Walk-Through of a Minibinder Design Against a Lipocalin-Like Protein

The target is a lipocalin-like domain-containing protein from Sphingobacterium, and the binder is a minibinder of 63 residues. No measured affinities support anything said here about binding: the structures and the outcomes alike are computed predictions.

Target sequence: MTLFAKLISVCFFTIFATSTQDNRLYKRWKVIADKRIFLNLDGTSHGGFKDRVDSIKSDTVFIELFQDGKFKSVDGNGTFTVFGDSIALKLPDGESPFRYKIKDDSLYLSIDNTRDDYIRREVLHAVKI

Starting design: MSEVEMDMRSAADDLRFSPSTSDEEIVRRFRAYRKRGPLHGYAPVDPSITDADFLAYVRRRLA

Computed backbone of the complex, before any changes:
């Protein structure tokens, strides 16, 4: 393996490790709904608890993500990190390890809260402004 | 289970009280819980639920 080929291989690993940025995130998002889903510990539908959707009527519930890793929101300002399909939001009083998905003009943020006998999944539905 | 009861269960499971936790501490932590916004990952709590409703629920659950 030539020195050039070794350098390309190292750069490829470095580029892959640093290329988890997602430019689609760097927008102002209005949070319009919170969906609550109850799951068994094995991840299947719980069946015993109804899923719930709460519409968020306030126009002030937002999150704005910046390319420099800072965010502003209704809940305060902080920093975020993205790794794969995960986005961790760090606020002064805690860190929230969301997973995210963008489809069309929508951002979905989900977080699982595992308890003794169930998982509660909160899914925030946000739309770009 | 009603949506009101599900909200109280979610908050109690998140906050995790013991039988020795005082009434005042239960109420204080519930008020702080419902003030947190959606980006903290906390469940929303129906606005009709009073501090007394939540305290009674917690005491029933711990009994």
């Amino acid at each position: 393996m030539t020195l050039f080929a070794k350098l390309i291989s190292v750069c490829f690993f470095t580029i892959f490790a640093t290329s988890t940025q997602d430019n689609r995130l760097y927008k102002r998002w209005k949070v319009i709904a919170d969906k609550r889903i109850f799951l068994n510990l094995d991840g299947t539908s719980h069946g015993g608890f109804k899923d719930r959707v709460d519409s968020i009527k306030s126009d002030t519930v937002f999150i704005e993500l910046f390319q420099d890793g800072k965010f502003k929101s209704v809940d305060g300002n902080g920093t975020f990190t993205v790794f794969g399909d995960s986005i961790a939001l760090k606020l002064p009083d805690g860190e929230s390890p969301f997973r995210y998905k963008i489809k069309d003009d929508s951002l979905y943020l989900s977080i699982d809260n595992t308890r003794d006998d169930y998982i509660r999944r909160e899914v925030l539905h946000a739309v770009k402004i | 289970m009603s949506e009101v009861e599900m909200d109280m269960r979610s908050a109690a499971d998140d906050l995790r009280f013991s039988p020795s936790t005082s009434d005042e501490e239960i109420v204080r932590r519930f008020r702080a819980y419902r003030k947190r916004g959606p980006l903290h990952g906390y469940a929303p709590v129906d606005p009709s639920i009073t501090d007394a409703d939540f305290l009674a629920y917690v005491r029933r659950r711990l009994a």

The starting design was modelled with two stretches against the target. The first was helix 1 with its flanking residues. Here the binder's M1 lay against the target's F49 and its M6 against F38, while acidic residues faced a basic patch: D7 paired with the target's R36 and R52, and D14 with R115 and R120. D13 packed against R115 and Y118 and hydrogen-bonded to Y118. Two basic binder residues, R9 and R16, paired with the target's D117 and D116. The second stretch was a loop, binder residues 36 to 44. Its L39 sat among the target's I63, D75 and L89, its P38 touched L124, and its backbone made several hydrogen bonds. Each candidate below changed one residue of the reference, meaning the best design so far.

1. Candidate 1 carried the mutation Y42→S, in the binder's loop. It was superior to the starting design by the score and became the new reference. Y42 had made only slight contact with the target's R120, and S42 touched R120 and E122 just as lightly. Two contacts elsewhere were lost, E3 with R52 and L39 with L89, so the contact list does not account for the gain. One plausible inference is that a large aromatic ring with so little to pack against was earning little, and a small polar residue suited the spot better.

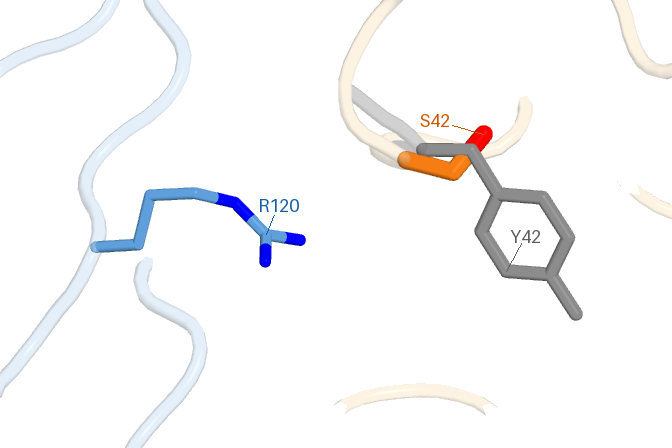
Close-up of Y42→S beside the target's R120, with the old side chain in gray, the new one in orange and the target in blue. The close-ups each come from a single predicted structure, whose polar contacts are dashed; the text goes by what most predictions agree on, which may be fewer bonds.

2. Candidate 2 carried E3→Y, near the start of helix 1. Its predicted binding was level with the reference, which stayed in place. E3 had been only lightly in contact with the target's R52. Y3 instead lay against K50, and the neighbouring M6 also reached K50. The tyrosine brought more surface but gave up a negative charge in a basic neighbourhood, and these two effects may have roughly cancelled.

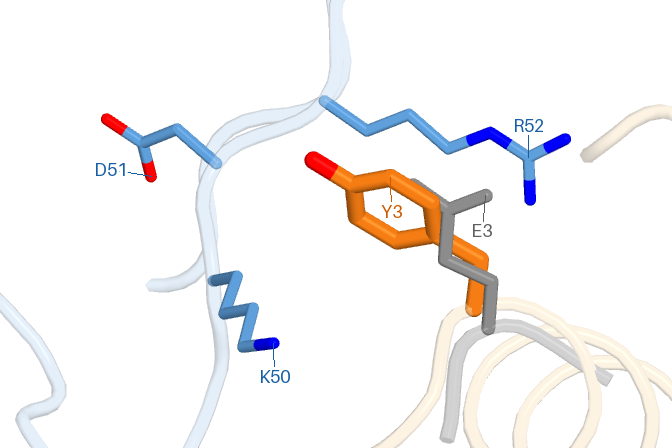
Close-up of E3→Y with the target's K50, D51 and R52.

3. Candidate 3 carried L39→F, in the middle of the binding loop. By the score it matched the reference, which was kept. L39 had packed against the target's I63 and D75, while its backbone hydrogen-bonded to D75 and S96. F39 kept both backbone bonds and touched many more residues, among them V31, F62, L89, L109 and L124. Both side chains are nonpolar, so the leucine may already have met the main need here. The contacts do not show why so much added packing brought no predicted gain.

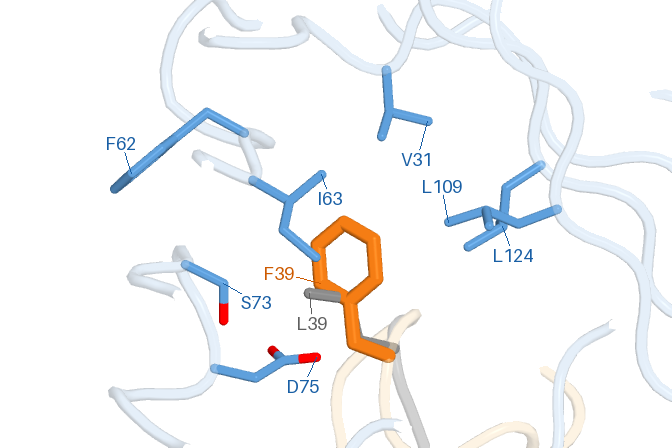
Close-up of L39→F with the target's V31, F62, I63, S73, D75, L109 and L124.

4. Candidate 4 carried M6→Q, on helix 1. It was a better predicted binder than the reference and replaced it, so the reference now held Y42→S and M6→Q. M6 had packed against the target's F38 and F49. Q6 kept both of those contacts, and its side chain added a hydrogen bond to the backbone of K50. The likely reason for the gain is that glutamine could satisfy a polar group while still covering the two aromatic residues.

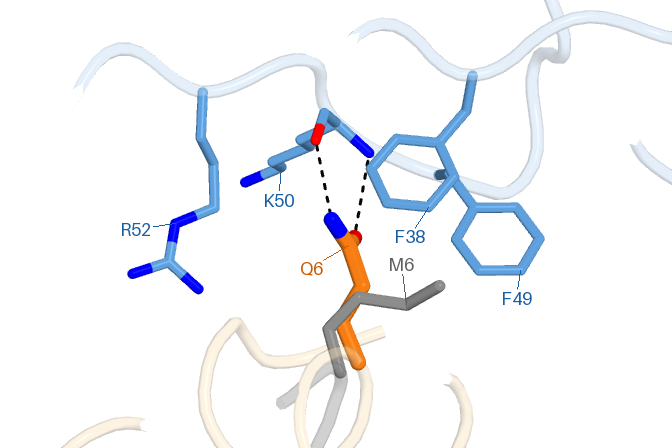
Close-up of M6→Q with the target's F38, F49, K50 and R52.

5. Candidate 5 carried P38→S, in the loop just before L39. It was inferior by the score, and the reference stood. P38 had packed against the target's L124. S38 still touched L124 and gained a hydrogen bond to D34, while E3 formed a salt bridge with R52 some distance away. On paper those are additions, so the contacts alone do not explain the drop. Serine does offer less nonpolar surface to a leucine than proline does, which may be part of the answer.

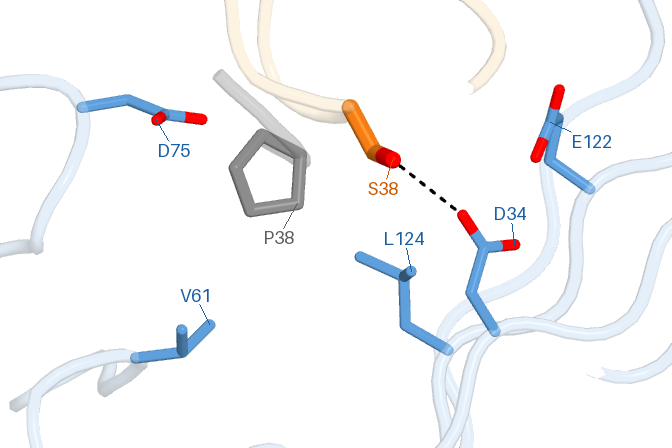
Close-up of P38→S with the target's D34, V61, D75, E122 and L124.

6. Candidate 6 carried S10→V, on helix 1. It was superior by the score and became the reference, now holding Y42→S, M6→Q and S10→V. S10 had rested against the target's R120 alone, whereas V10 reached both R120 and F38. The backbone of G41 also gained a hydrogen bond to R120. Against that, D7 lost its salt bridge with the target's R36, and R9 lost its packing on Y118. The improvement probably reflects valine's nonpolar surface meeting an aromatic ring that serine had not reached.

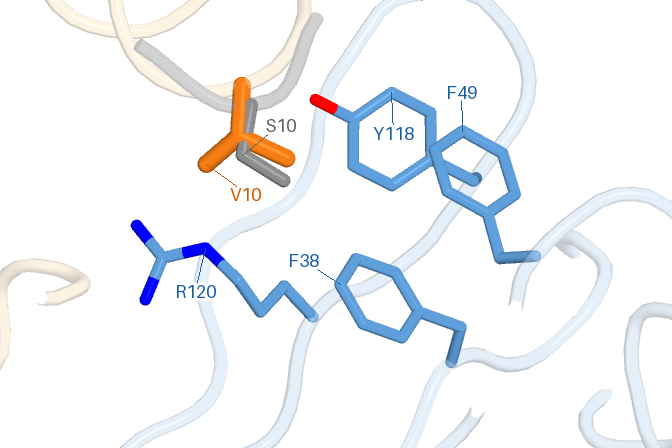
Close-up of S10→V with the target's F38, F49, Y118 and R120.

7. Candidate 7 carried Q6→M, which put the original residue back at this helix position. It was a poorer predicted binder, and Q6 was retained. M6 still packed against the target's F38 and F49, but the side-chain hydrogen bond to the backbone of K50 was gone. D7 regained its salt bridge with the target's R36, which evidently did not make up the difference. Together with candidate 4, this suggests that the polar end of glutamine matters here.

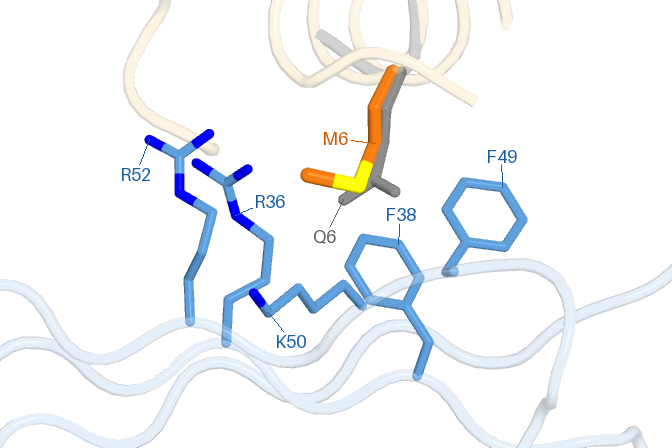
Close-up of Q6→M with the target's R36, F38, F49, K50 and R52.

8. Candidate 8 carried A43→E, near the end of the binding loop. The score placed it below the reference, which did not change. A43 had packed against the target's R120. E43 turned to the target's R36 and R52 and formed salt bridges with both. Meanwhile P38 lost L124, and H40 lost both its packing on L91 and its backbone hydrogen bond to S96. The new charge pairs suit a basic patch, but the larger side chain may have cost the loop more than they returned.

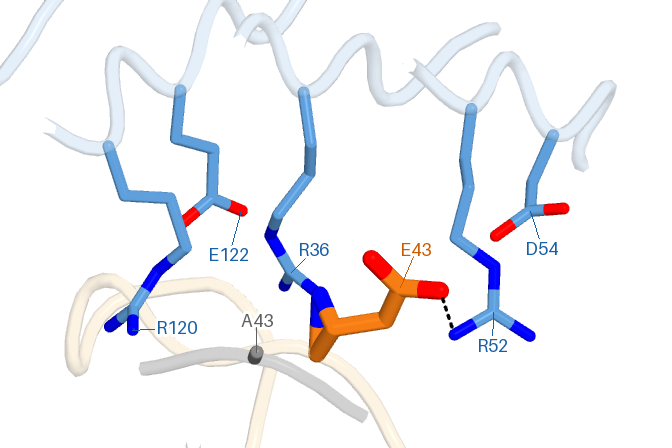
Close-up of A43→E with the target's R36, R52, D54, R120 and E122.

9. Candidate 9 carried D13→E, on helix 1. It was far inferior by the score, and D13 stayed. D13 had packed against the target's R115 and Y118 and hydrogen-bonded to Y118. E13 kept both interactions with Y118 but no longer packed against R115. The charge is the same in both residues, so the extra length of glutamate is the likelier culprit, although one lost contact seems small beside so large a drop.

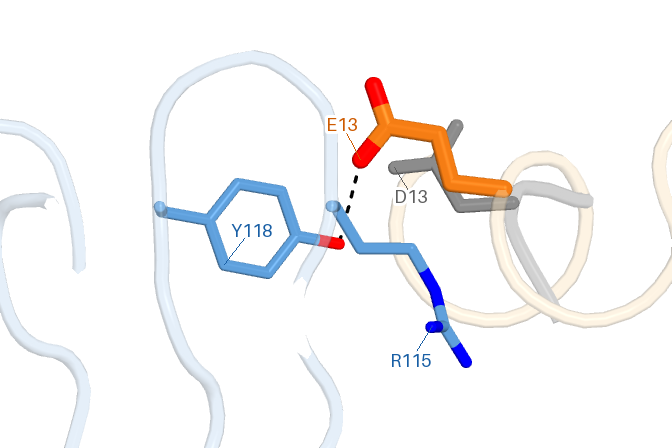
Close-up of D13→E with the target's R115 and Y118.

10. Candidate 10 carried L39→F again, this time on a reference that also held M6→Q and S10→V. Once more the score showed no real difference, and L39 was kept. The contacts changed as before: F39 spread over a wide nonpolar area, including F62, I63, L109 and L124, and the backbone bonds to D75 and S96 persisted. The two helix mutations did not alter the verdict, which fits a site that accepts either nonpolar side chain.

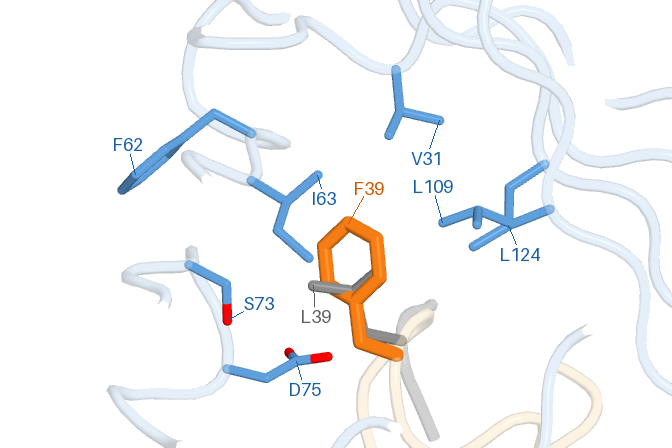
Close-up of L39→F in the later reference, with the target's V31, F62, I63, S73, D75, L109 and L124.

11. Candidate 11 carried G37→K, in the binding loop. It was a poorer predicted binder, and the reference held. G37 had only brushed the target's D75, while K37 packed against it, a pairing of opposite charges that looks favorable in isolation. Nearby, however, H40 lost its packing on L91 and its backbone hydrogen bond to S96. A long side chain in place of none may have disturbed how the loop sat.

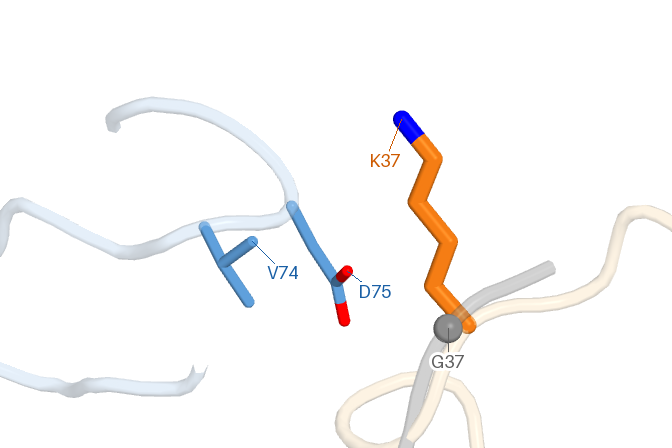
Close-up of G37→K with the target's V74 and D75.

12. Candidate 12 carried D13→N, at the helix position seen in candidate 9. It was inferior by the score, so D13 remained. N13 kept every listed contact: packing on the target's R115 and Y118, and the hydrogen bond to Y118. What changed was the charge, since asparagine is close to aspartate in size but neutral. Losing a negative charge beside R115 is the most natural explanation.

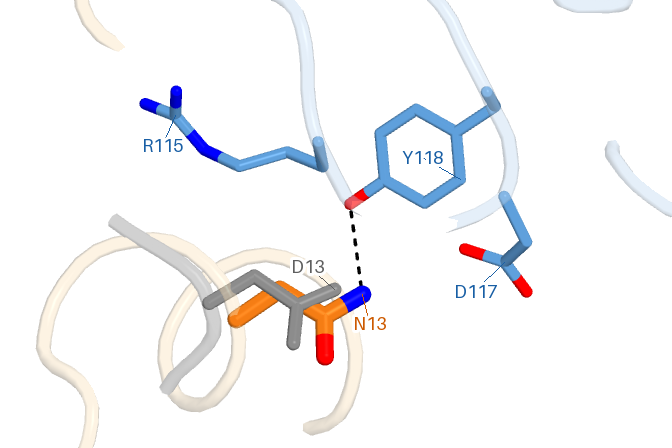
Close-up of D13→N with the target's R115, D117 and Y118.

13. Candidate 13 carried E3→K, near the start of helix 1. It was neither better nor worse than the reference by the score, and E3 was kept. E3 had made slight contact with the target's K50. K3 packed against R52, which put two positive charges close together. That should be unfavorable, yet no penalty appeared, perhaps because this position contributes little to the predicted binding.

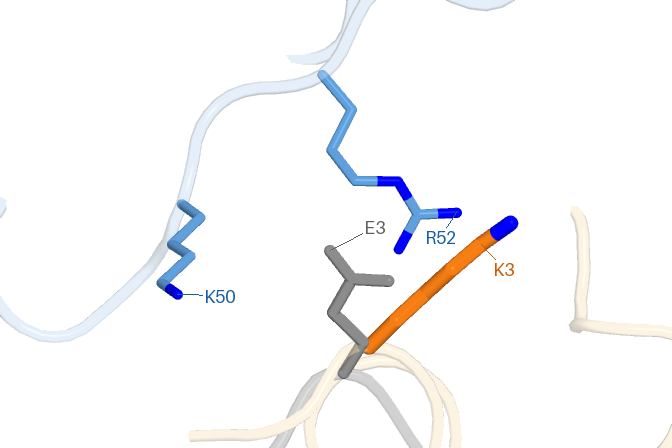
Close-up of E3→K with the target's K50 and R52.

14. Candidate 14 carried P38→D, in the binding loop. It was a poorer predicted binder, and P38 stayed. The proline's packing on the target's L124 vanished, and D38 found no lasting partner. The neighbours suffered too: L39 and H40 each lost a backbone hydrogen bond to S96, and H40 lost its packing on L91. A charged side chain is a poor match for a leucine, which probably contributed.

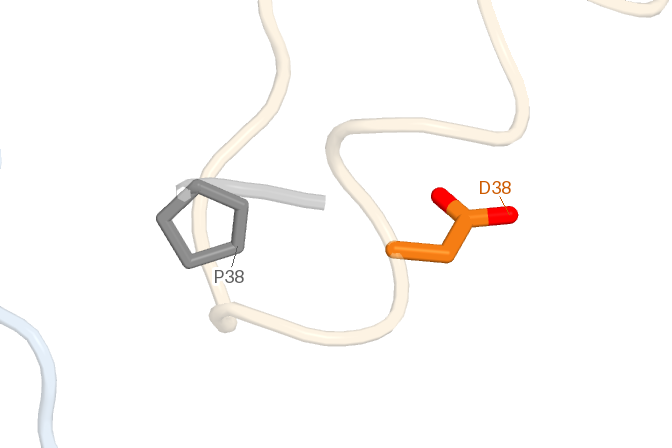
Close-up of P38→D, with the old binder laid onto the new pose and no target residue close enough to be drawn.

15. Candidate 15 carried L39→V, in the binding loop. The score could not separate it from the reference, which was left unchanged. V39 packed against the target's I63, F71, D75, L89 and L91 and kept the backbone bonds to D75 and S96. G37 gained a backbone hydrogen bond to D75, and P38 touched V74. Valine is smaller than leucine but equally nonpolar, and that shared character may be what the site needs.

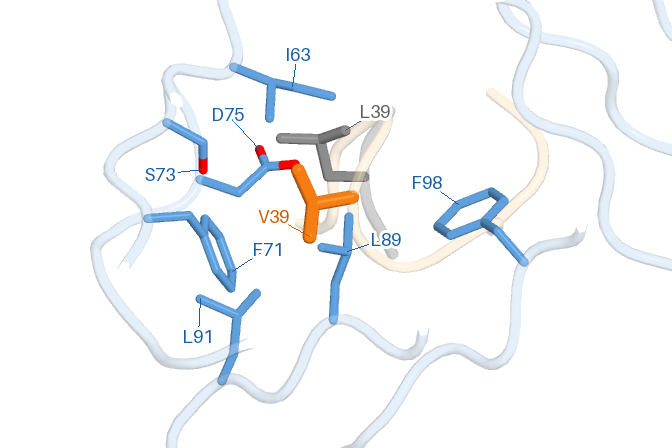
Close-up of L39→V with the target's I63, F71, S73, D75, L89, L91 and F98.

16. Candidate 16 carried Q6→W, on helix 1. It was far inferior by the score, and Q6 was kept. W6 packed against the target's G48 and F49 but lost F38 and the hydrogen bond to the backbone of K50. M1 also came away from F49. P44 swapped its packing on the target's R36 for a backbone hydrogen bond, and D7 regained a salt bridge with that same arginine. Tryptophan was probably too bulky to sit where glutamine had.

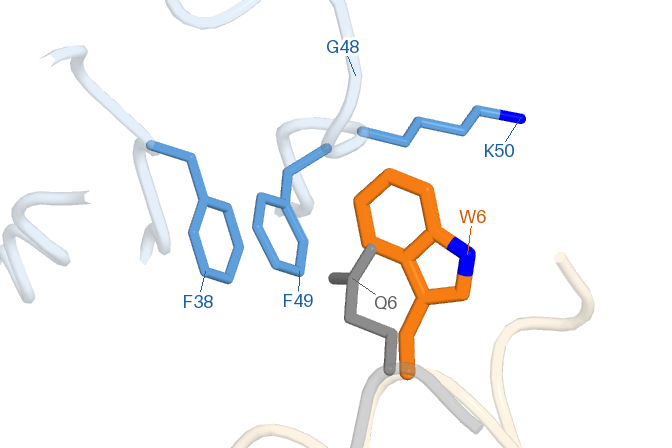
Close-up of Q6→W with the target's F38, G48, F49 and K50.

The overall best was therefore the reference set by candidate 6, which carries Y42→S, M6→Q and S10→V. It was far superior to the starting design by the score.

Final design: MSEVEQDMRVAADDLRFSPSTSDEEIVRRFRAYRKRGPLHGSAPVDPSITDADFLAYVRRRLA

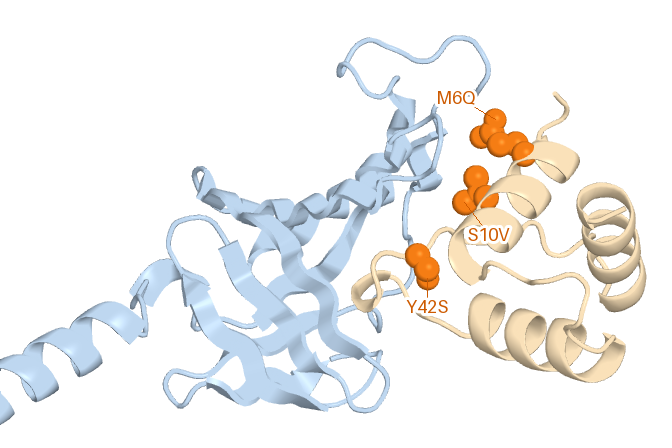
The whole final complex, with the target in pale blue, the binder in pale orange and the side chains that differ from the start shown as orange spheres.

What does this target want from a binder? On the helix, the predictions favor a medium-sized side chain at position 6 that can cover F38 and F49 and also hydrogen-bond to the backbone of K50. Glutamine did this, methionine lacked the bond, and tryptophan fared far worse. Position 10 favored nonpolar valine over serine, next to F38 and R120. Position 13 favored aspartate, with both its short length and its negative charge, beside R115 and Y118. Position 3 tolerated acidic, aromatic and basic residues alike, so it is a poor place to look for gains.

In the loop, position 39 wants a nonpolar side chain, and leucine, phenylalanine and valine served equally well. Position 38 favored proline over serine or aspartate, near L124. Glycine at 37 and alanine at 43 each did better than the one long, charged residue tried there, even though those residues found oppositely charged partners. Serine did better than tyrosine at 42, for reasons the contacts leave open.

The salt bridges from the binder's D7, R9, D14 and R16 match the target's charges, but none of these residues was mutated, so their value is only expected. The broader caution is that a new contact is not a gain in itself: several candidates added salt bridges, hydrogen bonds or packing and were still predicted to bind no better, or worse.